The YecA family protein from Lysobacter poses a problem of mixed chemistry. At the site considered here, aromatic and aliphatic side chains lie among carboxylates, amides and exposed backbone, so a binder has to cover nonpolar surface without depriving the neighbouring polar groups of partners.

The target sequence was: MDMLKELIDLLTCRELDPEELAELVASIENAGDDPDLDWMDDPSPEELIQNAIVFKLVNHLAVGDKIDEVHEQVSDFFAEPLADFPRHANGRGYLPDEYFAWLDPLLAERGKDGGGYRLMLLDDSFSDQLNALLVWRKDTARVLELAGALALSIESSTERSLGHRPVM

The starting design, a minibinder of 63 residues, was: MIKRLDKEELEEVIEIFRDFGRAVEGGDIDIDDIEEYLINEDDDPRKRRIFKLYIAFLRFKRR

Predicted complex (target, then binder):
């Protein structure tokens, strides 16, 4: 299996038919010829692919420089909205790591016939914004494996807490 | 079910931003005015992610 094709299929929740998938993958593979992607100065192959994924999959992303904006876009993916953006008792909004931990079980309840969703984070080279997308939870490990093999920056939103230990 | 723009809608929005990019490069319009109009005046949530990405990109190119 072409690793990039498999990755793109998983990043789009397997929603694309074979022709749609092939067209999308071809546009990413041809990123070096894309006038929307010609701004990079001597990019590595992996940097070119990384940014091509962001541009070509934008219809699948939640994009924002504030986490409550990202939440609004994630909620808008669903016919039934998610719970409102979470706030502490003093009215202050959750920080990103708190938010992702709060969000993850809510996404697990969506699309239960498919096993629930997980929010993944995708870097770009031109902004300070978060780029987030949904994958099926069952595909998370494979997405991470493929990203690693392709030297791409894709991570689970909940992995940002791995080094943190609760204090008693 | 996840809600998205269809292919024709997506292509239309992206082409509008390519036109905006040309106008900004030509000095005809200010990115801040585009951002204010699109993000505040267009309330289609399916388009907002595209607006956010492309506005950030236009600001980057200006630098």
């Amino acid at each position: 299996m072409d690793m990039l094709k498999e990755l793109i299929d998983l990043l789009t929740c397997r929603e694309l038919d074979p022709e749609e998938l092939a067209e999308l993958v071809a546009s990413i593979e041809n990123a070096g010829d894309d006038p929307d992607l010609d701004w990079m100065d001597d990019p590595s192959p992996e940097e070119l692919i990384q940014n091509a994924i962001v541009f070509k999959l934008v219809n699948h992303l939640a994009v924002g420089d504030k986490i409550d904006e990202v939440h609004e876009q994630v909620s808008d993916f669903f016919a039934e909205p998610l719970a409102d953006f979470p706030r502490h008792a003093n009215g202050r909004g959750y920080l990103p790591d708190e938010y992702f931990a709060w969000l993850d079980p809510l996404l697990a309840e969506r699309g239960k016939d498919g096993g629930g969703y997980r929010l993944m984070l995708l870097d770009d080279s031109f902004s300070d914004q978060l780029n987030a997308l949904l994958v099926w939870r069952k595909d998370t490990a494979r997405v991470l494996e493929l990203a690693g093999a392709l030297a791409l920056s894709i991570e689970s939103s909940t992995e940002r807490s791995l080094g943190h230990r609760p204090v008693m | 079910m996840i809600k998205r723009l269809d292919k024709e809608e997506l292509e239309e929005v992206i082409e509008i931003f390519r036109d905006f990019g040309r106008a900004v490069e030509g000095g005809d319009i200010d990115i801040d005015d585009i951002e204010e109009y699109l993000i505040n005046e267009d309330d289609d949530p399916r388009k907002r992610r595209i607006f956010k990405l492309y506005i950030a990109f236009l600001r980057f190119k200006r630098r």

The binder's N-terminal loop lay against target Asn59, His60 and Phe77, its first helix formed salt bridges to target Glu23 and Asp36, and its third helix crossed target Val58, Phe55, Phe126 and Trp39. All structures, and every gain, loss or lack of change in binding, were computed rather than measured. Each mutant was compared with the parent sequence, meaning the best design obtained up to that point.

With L5Y+K52H+L53I+F60M, predicted affinity for the target worsened greatly. In the third helix, His52 lacked the salt bridges that Lys52 had made to target Asp65 and Glu69, while Ile53 shifted from target Val54 and Phe126 toward Leu61 and Val63. Binder Tyr5 and Met60 kept their predecessors' partners. Lost charge pairing and altered packing were both plausible causes.

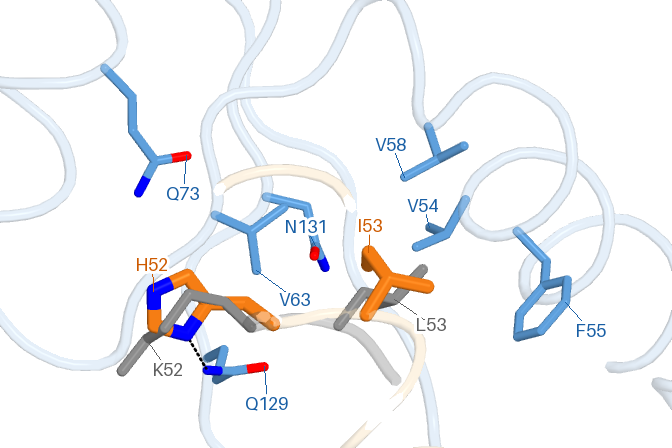
L53I and K52H near target Val54, Val58, Val63 and Gln129, with old side chains gray, new ones orange and target residues blue. Here and below, any dashes link polar atoms that lie close in one sampled model; some don't hold up in repeat predictions, and the text doesn't count them.

Computed affinity following R49Q+L53I turned out lower. In the third helix, Arg49 had touched target Asn59, Leu61, Val63 and Phe77 and donated hydrogen bonds to the target backbone, whereas the shorter Gln49 only rested against target Gln73. Ile53 lost target Val54 and Phe55, suggesting that branching nearer the backbone fitted less well here.

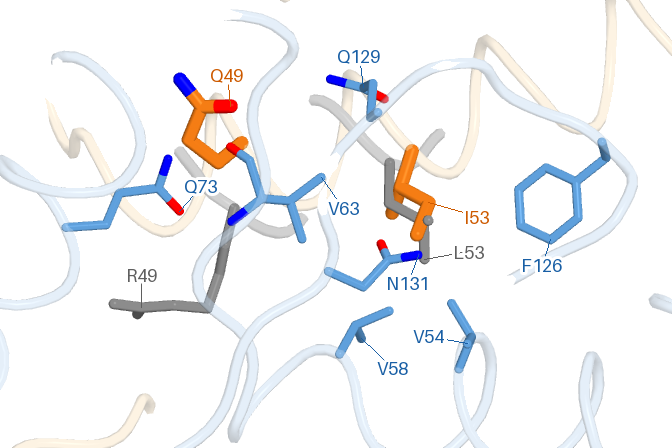
L53I and R49Q beside target Val54, Val58, Gln73 and Phe126.

By the model's reckoning, P45D+A56S+F57G+F60I was a weaker binder than the parent sequence. Along the third helix, Gly57 gave up the ring that had covered target Trp39, Phe55 and Phe126, and Asp45 lost contact with target Asp76. Ser56 and Ile60 both met target Phe126, apparently without compensating. Glycine may also have loosened the helix.

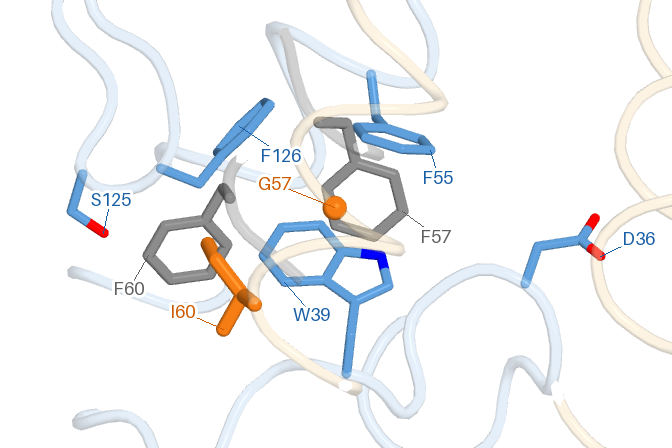
F57G and F60I beside target Trp39, Phe55 and Phe126.

For the binder carrying M1H+K7H+L10Q+L53D, predicted association was strongly disfavored. Asp53 put a carboxylate against target Val58 and Val63 and abandoned target Val54, Phe55 and Phe126. Removing water from a charge in such nonpolar surroundings was probably costly. His7 also lost the salt bridge to target Glu23, while binder positions 1 and 10 changed little in their contacts.

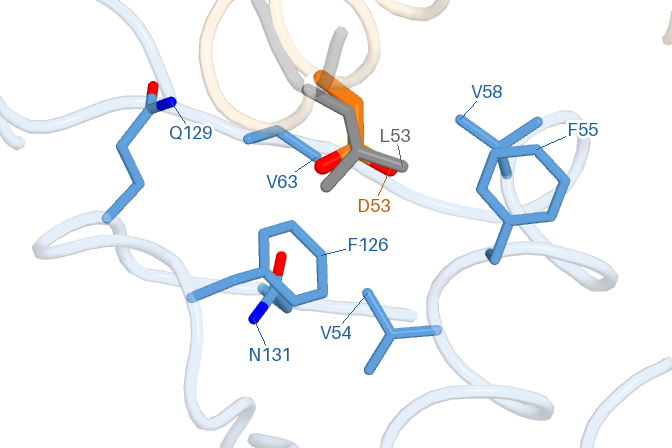
L53D among target Val54, Phe55, Val58 and Val63.

On introduction of R4Y+R18Y+A56F+F60L, modelled affinity worsened sharply. The tyrosines removed salt bridges from the binder's loop to target Glu15 and from its first helix to target Asp36. Tyr4 and Phe56 added packing, and Leu60 still met target Trp39 and Phe126, but the extra aromatic surface did not appear to offset the losses.

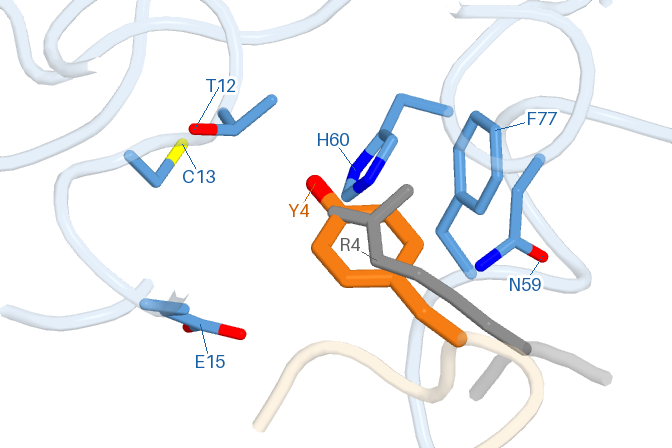
R4Y near target Glu15, Asn59, His60 and Phe77.

Predicted affinity after L10N+R49L+K52S+F60M was far lower. This mutant could not be placed reliably on the target, so no new contacts were available to explain the result. It had lost the third-helix cations at positions 49 and 52, along with the leucine that lay against target Asn59 and the ring that met target Trp39.

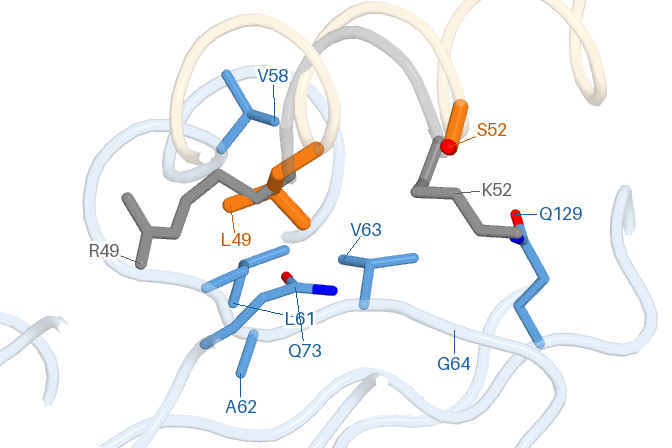
R49L and K52S with target Leu61, Val63, Gln73 and Gln129.

The model judged M1S+I2L+I50V+Y54F a stronger binder, and it became the parent sequence. In the loop, Leu2 added target Phe78 and Leu134 to the Phe77 and Tyr117 reached by isoleucine, while Ser1 remained peripheral. Val50 kept target Val58, and Phe54 now touched it as well as target Phe55. Fuller nonpolar packing offered a likely explanation, although no single mutation could be credited.

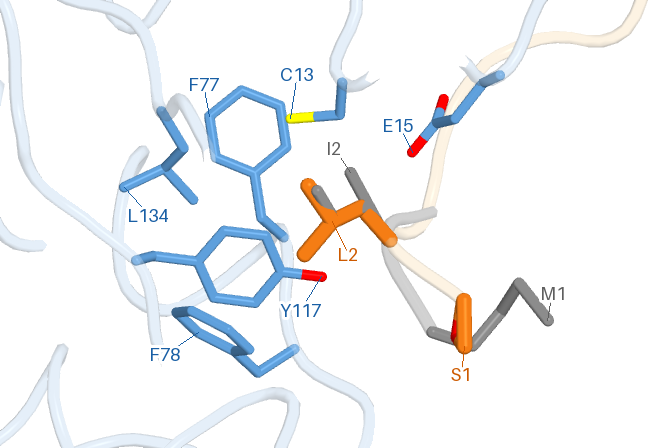
I2L and M1S near target Phe77, Phe78, Tyr117 and Leu134.

With L2K+R49K+K52R+F60M, computed association was heavily disfavored relative to the new parent sequence. Lys2 made no lasting contact with the hydrophobic cluster that had held leucine, as might be expected of a charged side chain. Arg52 retained the salt bridge to target Glu69 but lost its packing, and Met60 lost target Trp39. Lys49 did gain hydrogen bonds to the target backbone.

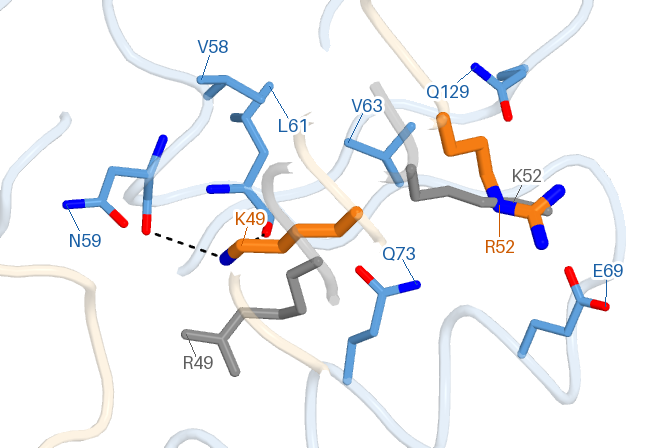
R49K and K52R beside target Asn59, Leu61, Glu69 and Gln73.

Under L2P+L53A, predicted affinity worsened. Pro2 no longer reached target Phe78, and Ala53 kept only target Val63, relinquishing Val54, Val58 and Phe126. Both replacements were nonpolar, which suggested that hydrophobic character without sufficient reach was inadequate at one or both positions.

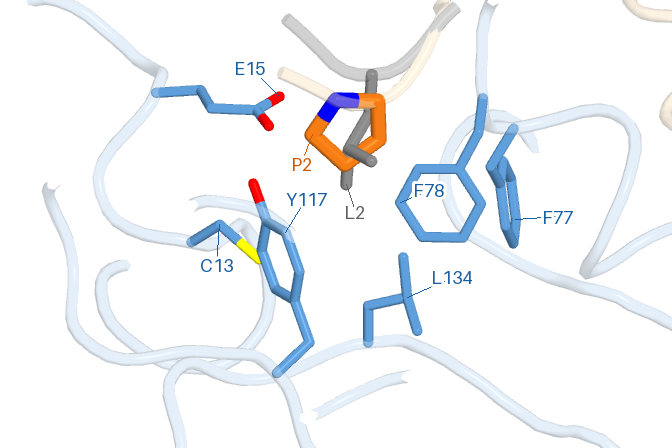
L2P beside target Phe77, Phe78, Tyr117 and Leu134.

Modelled affinity following F57I+K61I turned out much higher, and both mutations were carried forward. Near the end of the third helix, Ile57 preserved the contacts with target Trp39, Phe55 and Phe126. Lys61 had lacked a stable partner, whereas Ile61 settled against target Trp39. The isoleucines, one helical turn apart, may have given that indole a better-fitting nonpolar surface.

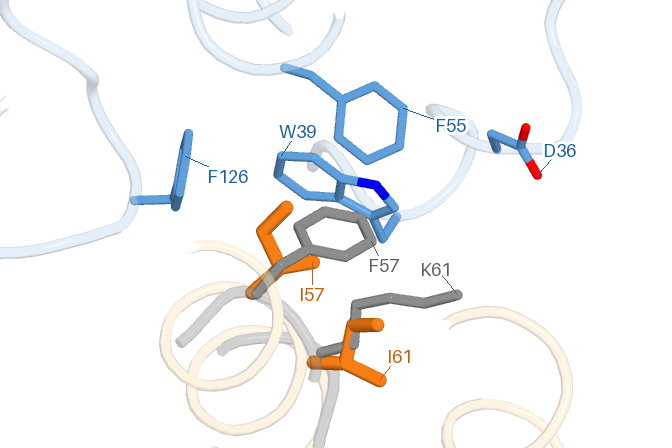
F57I and K61I near target Trp39, Phe55 and Phe126.

According to the model, I14L+G21K+I29V+F60Y bound more strongly, and it replaced the parent sequence. In the first helix, Leu14 gained target Phe55, while Lys21 formed a salt bridge to target Asp38 and a hydrogen bond to the backbone of target Pro35. Tyr60 kept target Trp39 and Phe126, Val29 stayed off the interface, and binder Arg63 newly paired with target Asp41. The benefit probably reflected this broader interface.

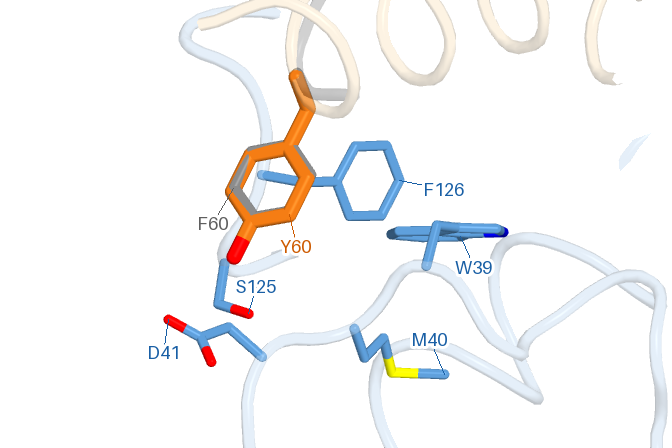
F60Y beside target Trp39, Asp41 and Phe126.

For the binder carrying K7Y+L14R, predicted association was on par with the parent sequence, which was retained. Binder position 7 contributed little contact before or after. Arg14 exchanged packing on target Phe55 for a hydrogen bond to the backbone of target Lys56, but also approached that residue's positive charge, so gains and penalties may have cancelled.

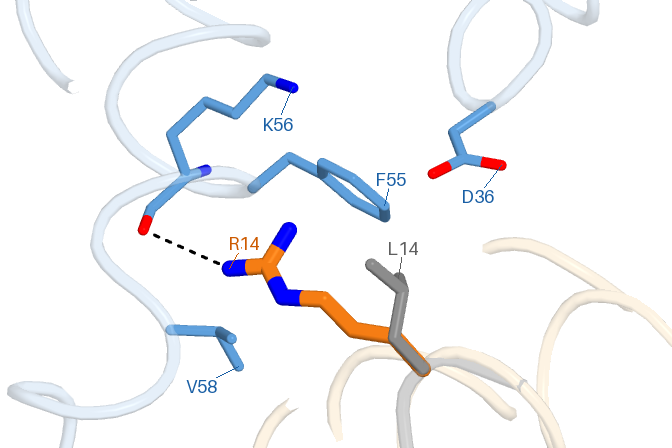
L14R near target Phe55 and Lys56.

With L2F+A56G, computed affinity was maintained, and neither mutation was adopted. Phe2 met the same target residues as leucine, namely Phe77, Phe78, Tyr117 and Leu134, suggesting that this cluster accepted either large hydrophobe. Gly56, like alanine, only grazed the target.

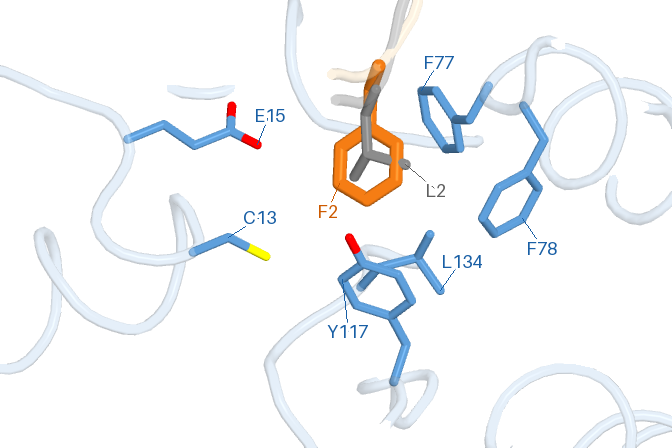
L2F among target Phe77, Phe78, Tyr117 and Leu134.

Predicted affinity after I57F+Y60F, which restored the original phenylalanines, was lower. Both still met target Trp39 and Phe126, and Phe57 even added target Leu37, so local packing did not explain the decline. The lost salt bridge between binder Arg63 and target Asp41 may have contributed.

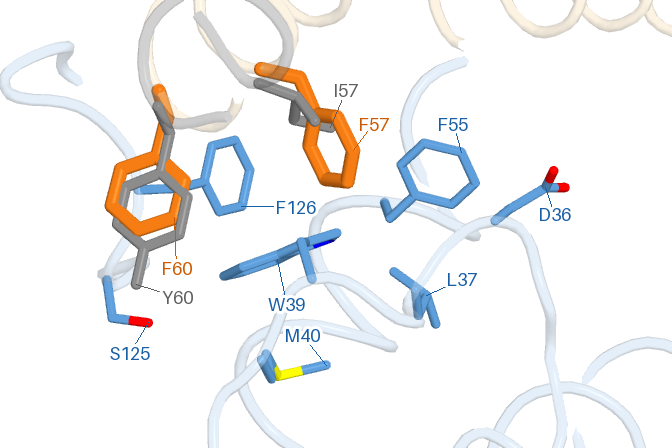
I57F and Y60F beside target Leu37, Trp39, Phe55 and Phe126.

The model rated R4Q+A56F about as good a binder as the parent sequence, which stayed in place. Gln4 lost the salt bridge to target Glu15 but kept the hydrogen bond and packing with target His60. Phe56 reached target Val63, Asp65, Ser127 and Gln129. Either the salt bridge mattered little or the added packing balanced its loss.

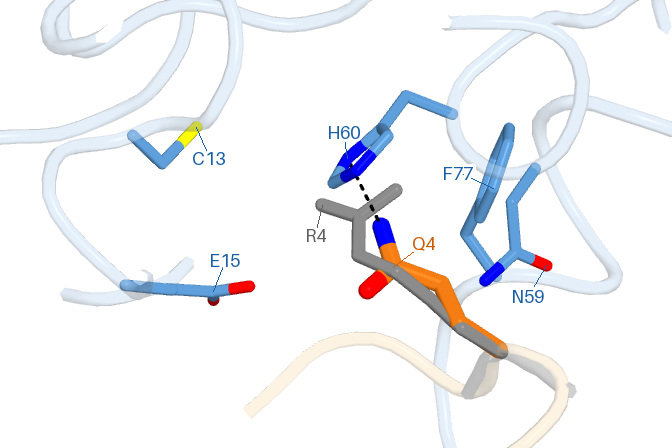
R4Q near target Glu15 and His60.

For R4Q+L5M+I57L+I61R, modelled association was greatly disfavored. Gln4 again lost target Glu15, and Met5 kept its backbone hydrogen bond to target Asn59. Leu57 retained its aromatic partners, while Arg61 touched target Trp39 and bonded to the backbone of target Asp38. These contacts explained little of so large a loss, although altered shape at 57, charge at 61 and the separation of binder Arg63 from target Asp41 were candidates.

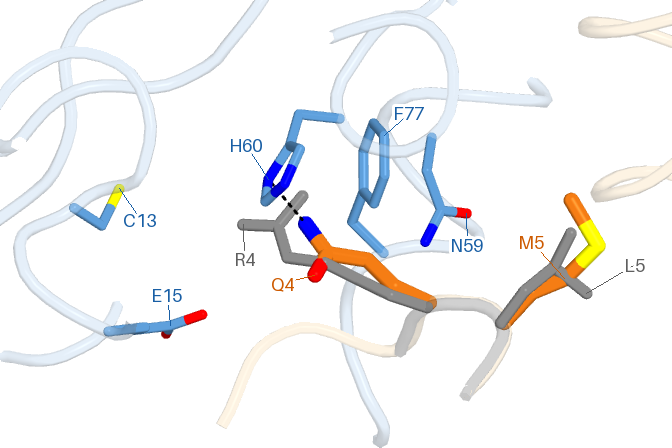
R4Q and L5M beside target Glu15, Asn59, His60 and Phe77.

With K3L+R49N, predicted affinity was essentially maintained, and the parent sequence was kept. Leu3 lost hydrogen bonds to target Asp76 and Phe78 but preserved the main-chain bond to target Phe77, which required no particular side chain. Asn49 bonded to the backbone of target Val58 and Leu61, suggesting that a neutral donor could stand in for arginine.

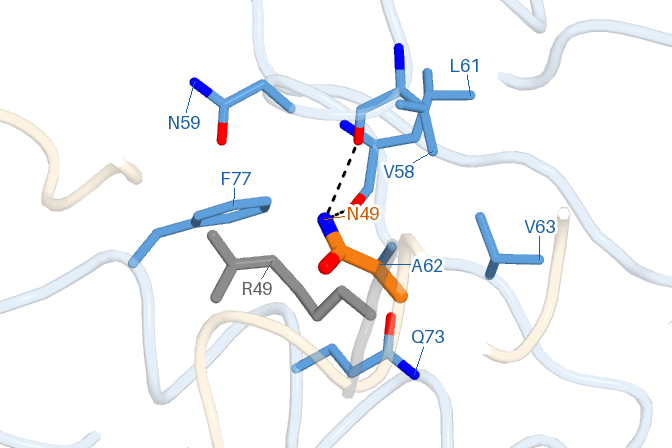
R49N near target Val58, Leu61 and Val63.

The best design overall combined M1S+I2L+I50V+Y54F, F57I+K61I and I14L+G21K+I29V+F60Y. It was predicted to bind far better than the starting design, through a confidently modelled interface.

Its sequence was: SLKRLDKEELEEVLEIFRDFKRAVEGGDVDIDDIEEYLINEDDDPRKRRVFKLFIAILRYIRR

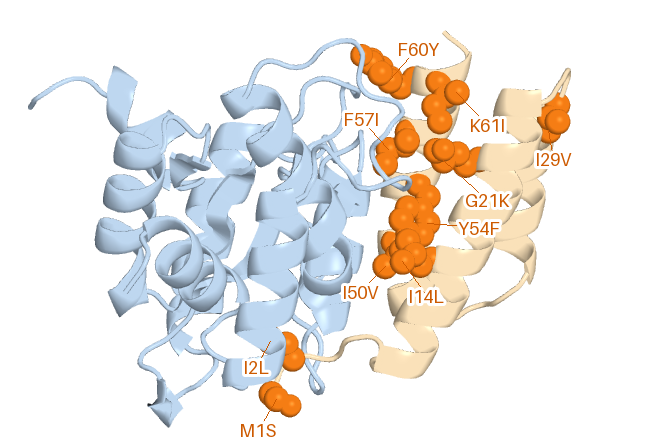
The final complex, with the target pale blue, the binder pale orange and side chains differing from the start shown as orange spheres.

Taken together, the predictions favored a binder with hydrophobic anchors in both the N-terminal loop and the third helix, although mutations always came in groups and individual preferences remained inferences. Position 2 suited leucine or phenylalanine against target Phe77, Phe78, Tyr117 and Leu134. Position 53 suited leucine against target Val54, Val58 and Phe126, and every mutant replacing it fared worse. Around target Trp39, the preferred binder combination was Ile57, Tyr60 and Ile61, while binder Leu14, Phe17 and Phe54 covered target Phe55.

Around these anchors, the predictions favored cations facing carboxylates, with binder Arg18, Lys21, Lys52 and Arg63 pairing with target Asp36, Asp38, Glu69 and Asp41, respectively. Binder positions 4 and 49 accommodated arginine or, in some combinations, an amide that preserved hydrogen bonding, and positions 3, 7, 14 and 56 allowed some variation. The computed outcomes argued against charged or shortened side chains at positions 2 and 53, glycine at 57, loss of the aromatic ring at 60, and exchange of salt bridges for aromatic bulk.